The target was a pyridoxamine 5'-phosphate oxidase N-terminal domain-containing protein.

Target sequence: MSEELKRQILSYIEGHNTMTLGTSHGDVPWAATVFYASDGLRLYFFSAPDSRHCQNLAANPRVAVTVQEDYRDWRRIKGIQLEGKVVAVDSLVEKGKAMIVYARKYPEVMKIFTNPASGLLYQAFLKVKFYCVVPERIFYIDNEQGFGKRQELMIRESTV

Starting minibinder sequence: MDKSFEEVLDEIAEENGEGEISKEVYKIALAYKAVEFVKENGDKLSTEELIEKFEEYVEDNEEIADKVQKELNE

This is the structural model for those sequences.
């Protein structure tokens, strides 16, 4: 049951490319859509630290995230909803991990961003940092399995 | 032949008009090598295996990483 739900969630995440980040400053919400690459349930993205969503996350790392398509038929809606935290990818080893995960999913994009001949895109990439969404609660919606049904995956961290 | 990490760093630093290796230059070099690593090994290795092998590569080039970190602390 929960293993099948985890498989469905992982398959959906791996099959999609953009997520919408819900961040806040005080009570003022902000939504921003970014590309991501995943390793398990961890979602990597890069953005300029001076973007509104990254400034919000620097003050408050709590995040809400959705991953979904633009469905025409409501009966076919599927999607991920989650809450968790965003952490900066600061260590060299963790940067390497994020870059492998991202380069495997977007090799042509990464090739463009690392080539000085790409001009403004290269210059933008010089300014970005990598971040990781770490889910605390994650829900799967699939109207084909039942209208309005929302299934929560129980996330457990390793303990001693 | 694949370029060494130091060769990639030097080329990127030169393209940016920099005489020193900055955090940004290191990031670009690391990203460039990640793309090469995936291109060479991605069809043969799982993502976990790619991460492990790349982690070893990063550790083998740690002396350069230490220089970058020292400069950031000054």
């Amino acid at each position: 049951m929960s293993e099948e739900l985890k498989r469905q969630i992982l398959s959906y995440i791996e099959g999609h490319n953009t997520m919408t980040l819900g961040t806040s400053h005080g009570d003022v919400p902000w939504a921003a859509t970014v590309f991501y690459a995943s390793d398990g349930l961890r979602l990597y993205f890069f953005s300029a630290p001076d973007s509104r969503h990254c400034q919000n996350l620097a003050a408050n790392p709590r995040v809400a995230v959705t991953v979904q398509e633009d469905y025409r038929d409501w009966r076919r809606i599927k999607g991920i909803q989650l809450e968790g935290k965003v952490v900066a990818v600061d260590s060299l080893v963790e940067k390497g991990k994020a870059m492998i995960v991202y380069a495997r999913k977007y090799p042509e994009v990464m090739k463009i961003f690392t080539n000085p001949a790409s001009g403004l895109l290269y210059q933008a990439f010089l300014k970005v940092k990598f971040y990781c969404v770490v889910p605390e609660r994650i829900f799967y919606i699939d109207n084909e399995q039942g209208f309005g049904k929302r299934q929560e995956l129980m996330i457990r961290e390793s303990t001693v | 032949m694949d370029k060494s990490f130091e060769e990639v760093l030097d080329e990127i630093a030169e393209e940016n008009g920099e005489g020193e290796i900055s955090k940004e230059v290191y990031k670009i070099a690391l990203a460039y090598k990640a793309v090469e690593f995936v291109k060479e090994n991605g069809d043969k290795l799982s993502t976990e295996e790619l991460i492990e092998k790349f982690e070893e590569y990063v550790e083998d080039n740690e002396e350069i990483a230490d220089k970058v970190q020292k400069e950031l602390n000054e």

All structures, and all gains, losses and ties in binding, were computational estimates rather than measurements.

## Candidate 1

When Asn16→Arg and Leu30→Phe were introduced into the starting binder, predicted binding declined. In helix 1, Asn16 had hydrogen-bonded to the target's Tyr122, which the longer arginine only grazed. In helix 2, Phe30 kept leucine's contacts with target Lys95 and Met99 and added Leu92 and Gly96. The lost hydrogen bond may have outweighed the extra packing. The starting sequence remained the working design.

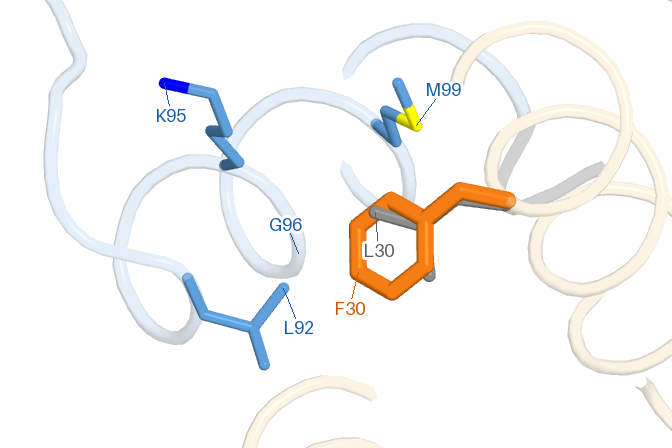
Leu30→Phe, with the old side chain gray, the new one orange, and target Leu92, Lys95, Gly96 and Met99 blue. In every panel, a dashed line is a polar contact in that particular model; the text counts only contacts that most of the models share.

## Candidate 2

With Phe54→Ser, the binder was predicted to hold the target much less tightly. The helix 3 phenylalanine had rested against target Gly96 and Ile100, whereas serine could not be placed reliably. Glycine leaves a hollow on a helix surface, which a large ring probably covered better than a small polar group could.

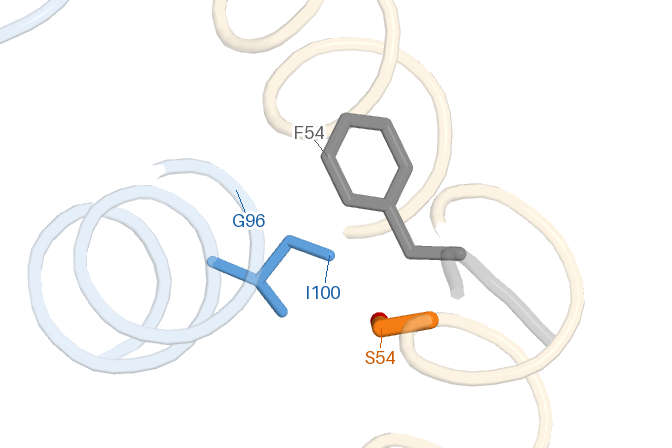
Phe54→Ser beside target Gly96 and Ile100.

## Candidate 3

The Thr47→Ile, Ile51→Trp variant formed a weaker predicted complex than the working design. Both mutations lay in helix 3. Ile47 packed against target Val101 and Arg104, which threonine had hardly reached. Trp51 kept target Lys97 and gained Val93 and Gly96, but gave up Ile100, possibly a more valuable hydrophobic partner.

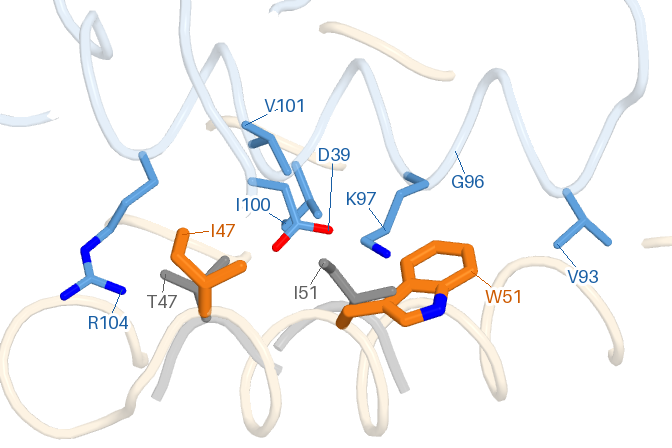
Thr47→Ile and Ile51→Trp with target Val93, Gly96, Lys97, Ile100, Val101 and Arg104.

## Candidate 4

With Ala31→Pro and Ala34→Ser in helix 2, the modelled complex seemed more loosely bound. Pro31 still met target Met99 and Phe125, but Ser34 kept only Met99, losing Ile100. The binder's Glu15 and Asn16 also let go of target Pro116 and Tyr122. Proline may have distorted the helix, and serine's hydroxyl may have suited its nonpolar surroundings poorly.

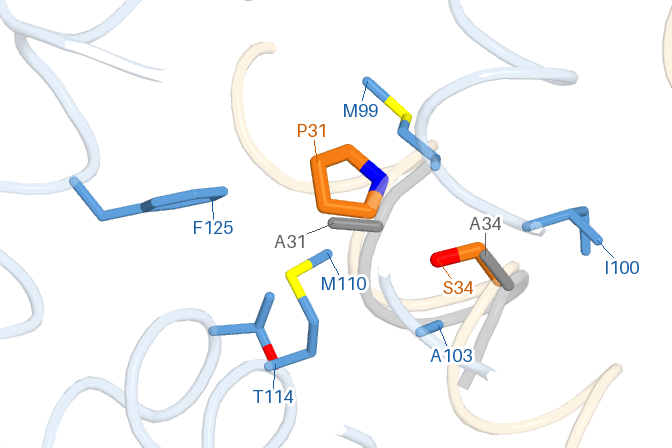
Ala31→Pro and Ala34→Ser near target Met99, Ile100 and Phe125.

## Candidate 5

When Ile12→Leu and Ala34→Ile were introduced, predicted binding improved greatly. In helix 1, Ile12 had only brushed target Tyr122, while leucine settled against both it and Pro116. Ile34 retained alanine's contacts with target Met99 and Ile100 and reached Gly96 too. Fuller hydrophobic packing at either site could explain the gain. Both mutations entered the working design.

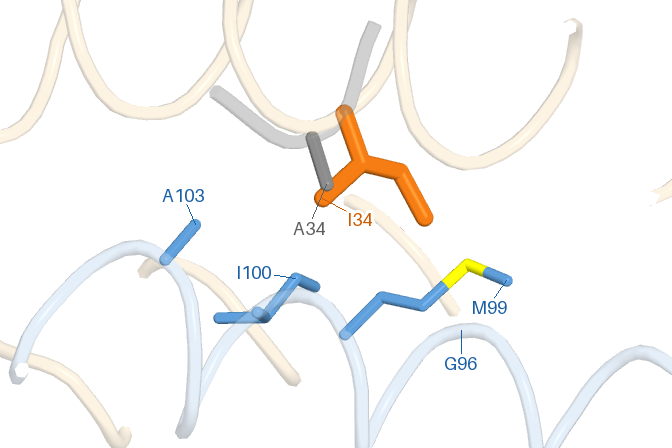
Ala34→Ile among target Gly96, Met99, Ile100 and Ala103.

## Candidate 6

With Ala65→Ser in helix 4, the binder was expected to bind far less tightly. Both side chains made only glancing contact with target Leu92, though the binder's Leu72 lost its packing there. Serine favors helices less than alanine and may have unsettled this one, but the contacts hardly explained so large a drop.

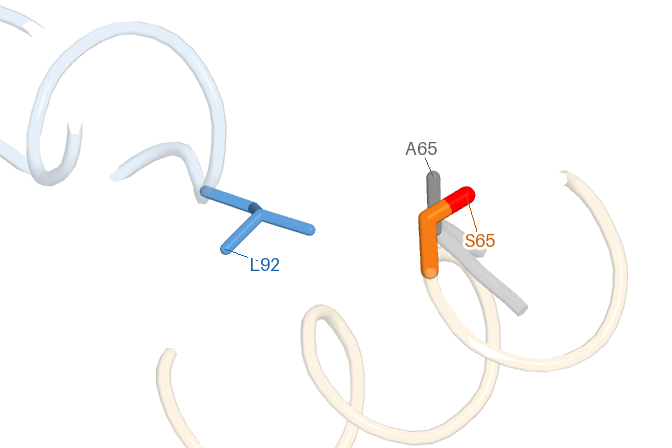
Ala65→Ser near target Leu92.

## Candidate 7

The Asn73→Asp variant was computed to bind about as tightly as the working design. At the end of helix 4, asparagine had skimmed target Asp90 and Lys95, and aspartate skimmed only Asp90. Such marginal contact probably made the new charge matter little. The mutation was not kept.

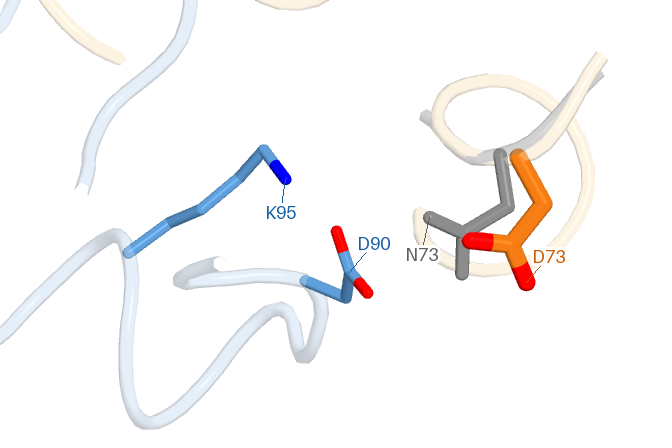
Asn73→Asp near target Asp90 and Lys95.

## Candidate 8

With Ile28→Gln and Leu30→Phe in helix 2, the predicted complex was looser. Ile28 had nestled among target Thr114, Tyr122, Phe125 and Leu126; glutamine met only Pro116, and the binder's Leu12 and Glu15 lost their packing. Phe30 again spread more widely than leucine, reaching target Phe130, but apparently could not offset the retreat from a largely hydrophobic patch.

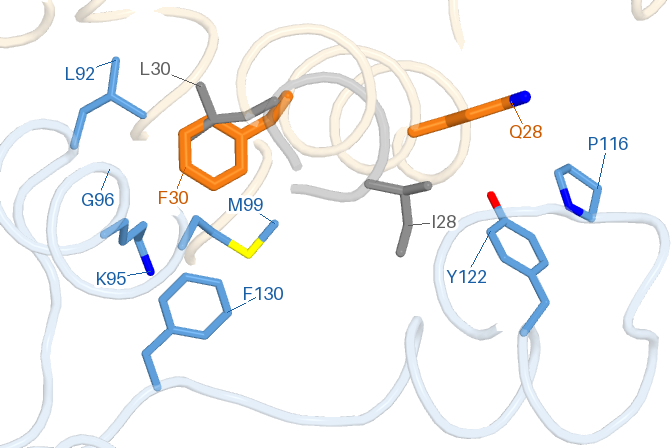
Ile28→Gln and Leu30→Phe with target Leu92, Met99, Pro116, Tyr122 and Phe130.

## Candidate 9

When Asn16→Gly and Leu30→His were introduced, computed binding fell steeply. Glycine lost asparagine's hydrogen bond and packing with target Tyr122, and its flexibility may have loosened helix 1. The more polar His30 kept target Leu92 but traded Met99 for Lys95. Either mutation could have been responsible.

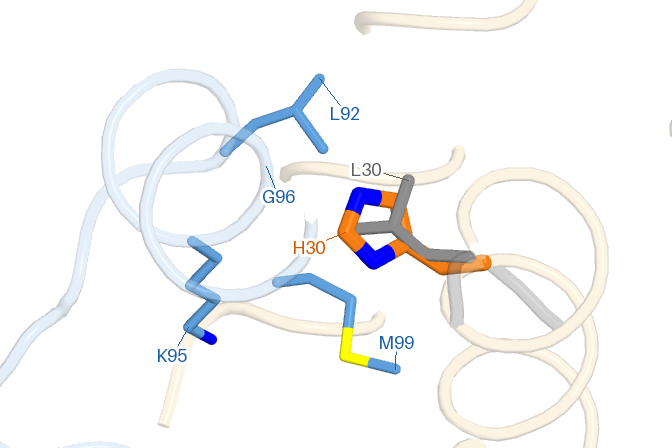
Leu30→His beside target Leu92, Lys95, Gly96 and Met99.

## Candidate 10

With Phe54→Ser, now in the updated working design, the binder was again predicted to bind much less tightly. Here the ring had covered target Leu92, Val93, Gly96 and Ile100, and serine's placement was again uncertain. The same result in two backgrounds suggested that the binder's Phe54 was an anchor.

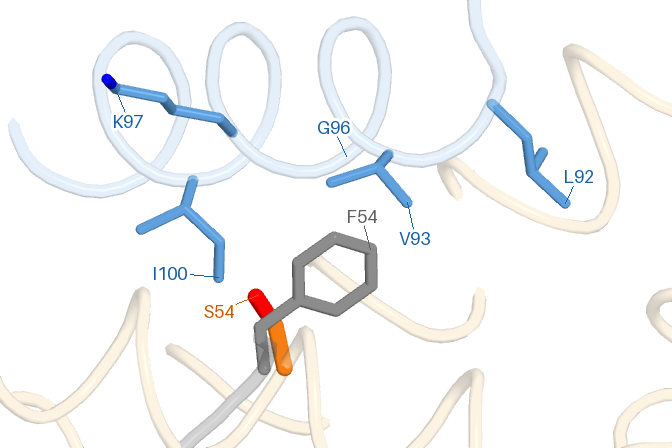
Phe54→Ser with target Leu92, Val93, Gly96, Lys97 and Ile100.

## Candidate 11

The Glu24→Asp, Leu30→Ala variant formed a far weaker modelled complex than the working design. Early in helix 2, Asp24 preserved glutamate's contact with target Leu126. Ala30, however, fell short of target Leu92 and Met99. That lost hydrophobic packing seemed the likelier cause, although neither mutation was tried alone.

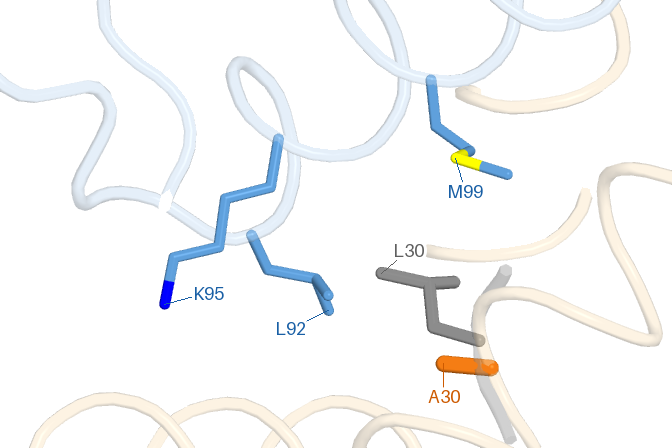
Leu30→Ala near target Leu92, Lys95 and Met99.

## Candidate 12

With Glu24→Phe, the computed complex seemed much more loosely bound. Phenylalanine lay against target Leu126 as glutamate had. Elsewhere, the binder's Leu12 lost target Tyr122, while its Ala31 gained target Phe125. These shifts did not clearly account for the size of the decline.

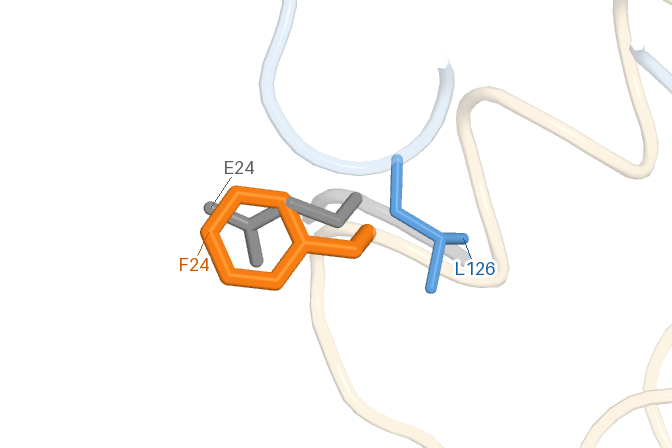
Glu24→Phe beside target Leu126.

## Candidate 13

When Lys27→Met and Leu30→Arg were introduced into helix 2, predicted binding dropped sharply. Lys27 had hydrogen-bonded to the backbone of target Phe125, Leu126 and Val128. Methionine, which lacks lysine's amino group, lay instead against target Leu92, Lys95 and Met99. Arg30 replaced leucine's packing with a hydrogen bond to the target's Leu92 backbone. Each site probably lost the chemistry that suited it.

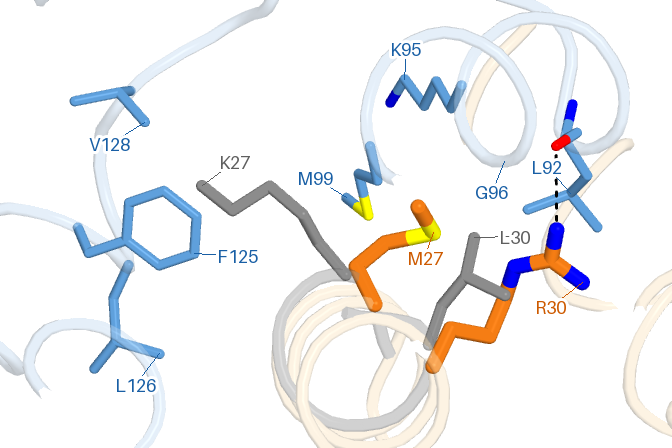
Lys27→Met and Leu30→Arg with target Leu92, Lys95, Met99, Phe125, Leu126 and Val128.

## Candidate 14

With Leu50→Trp in helix 3, the binder was expected to grip the target far less tightly. Tryptophan touched target Ile100 and Arg104, just as leucine had, and the binder's Thr47 gained a hydrogen bond to that arginine. However, binder Val38 lost target Ile100 and binder Leu72 lost target Leu92, suggesting that the bulky ring disturbed the wider fit.

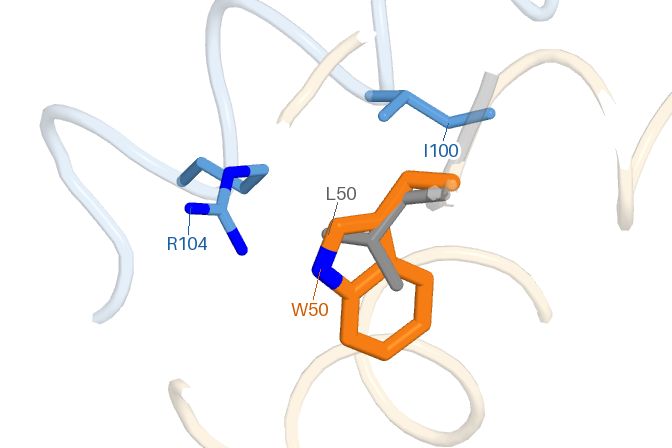
Leu50→Trp beside target Ile100 and Arg104.

## Candidate 15

The Leu12→Ile, Gln69→Arg variant was predicted to bind much more weakly than the working design. Restoring isoleucine gave up target Pro116 and left only a faint contact with Tyr122. In helix 4, Gln69 had packed against target Ser91 and Leu92 and hydrogen-bonded to the Asp90 and Leu92 backbone, while arginine found no lasting partner. Both losses plausibly contributed.

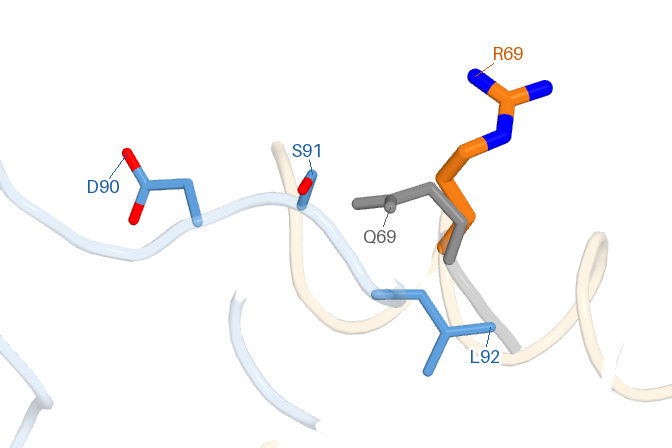
Gln69→Arg near target Asp90, Ser91 and Leu92.

## Candidate 16

With Glu74→Lys, the modelled complex seemed more tightly bound. Neither side chain at the binder's C-terminus made stable contact with the target, so direct contacts did not explain the gain. The charge reversal might have acted through longer-range electrostatics. The mutation joined the working design.

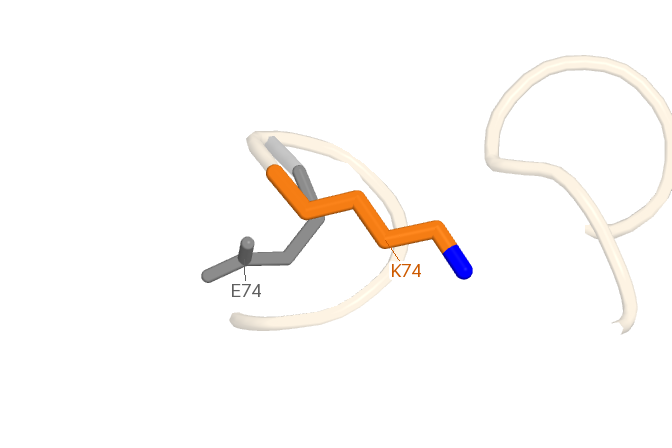
Glu74→Lys, with no target residue near enough to be drawn.

## What the predictions favored

The best design carried Ile12→Leu, Ala34→Ile and Glu74→Lys. It had a confidently modelled interface and was predicted to bind far better than the starting binder.

Final sequence: MDKSFEEVLDELAEENGEGEISKEVYKIALAYKIVEFVKENGDKLSTEELIEKFEEYVEDNEEIADKVQKELNK

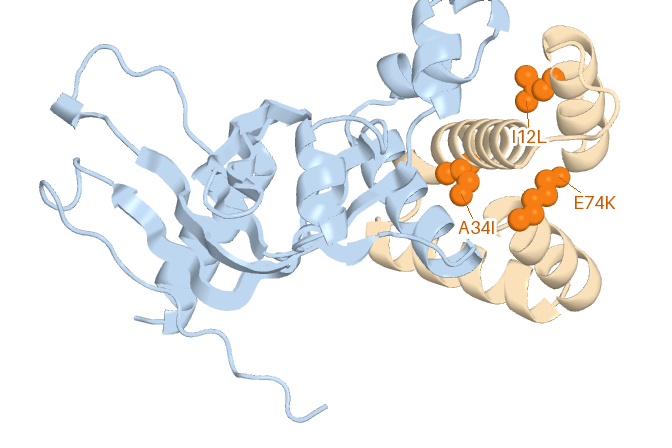
The final complex, with the target pale blue, the binder pale orange, and the side chains from Ile12→Leu, Ala34→Ile and Glu74→Lys as orange spheres.

The predictions favored well-fitted hydrophobic side chains on two target patches. The binder's Leu30, Ile34, Leu50, Ile51 and Phe54 covered the target helix bearing Leu92, Gly96, Met99 and Ile100, with the clearest evidence for Phe54 and Leu50, each mutated alone. The binder's aliphatic Leu12 and Ile28 covered the patch around target Pro116, Tyr122 and Phe125.

Around these patches, the favored designs kept specific hydrogen-bonding groups: binder Asn16 for target Tyr122, and binder Lys27 and Gln69 for the target's backbone, though each was only mutated alongside another residue. Single mutations also supported the binder's Glu24, Ala65 and Lys74, for less evident reasons.

The predictions argued against small or polar replacements at the hydrophobic positions, proline within helix 2, and the loss of those hydrogen bonds. They also discouraged bulk for its own sake: every candidate with a new aromatic ring at binder position 24, 30, 50 or 51 had weaker predicted binding, even when the ring touched more of the target.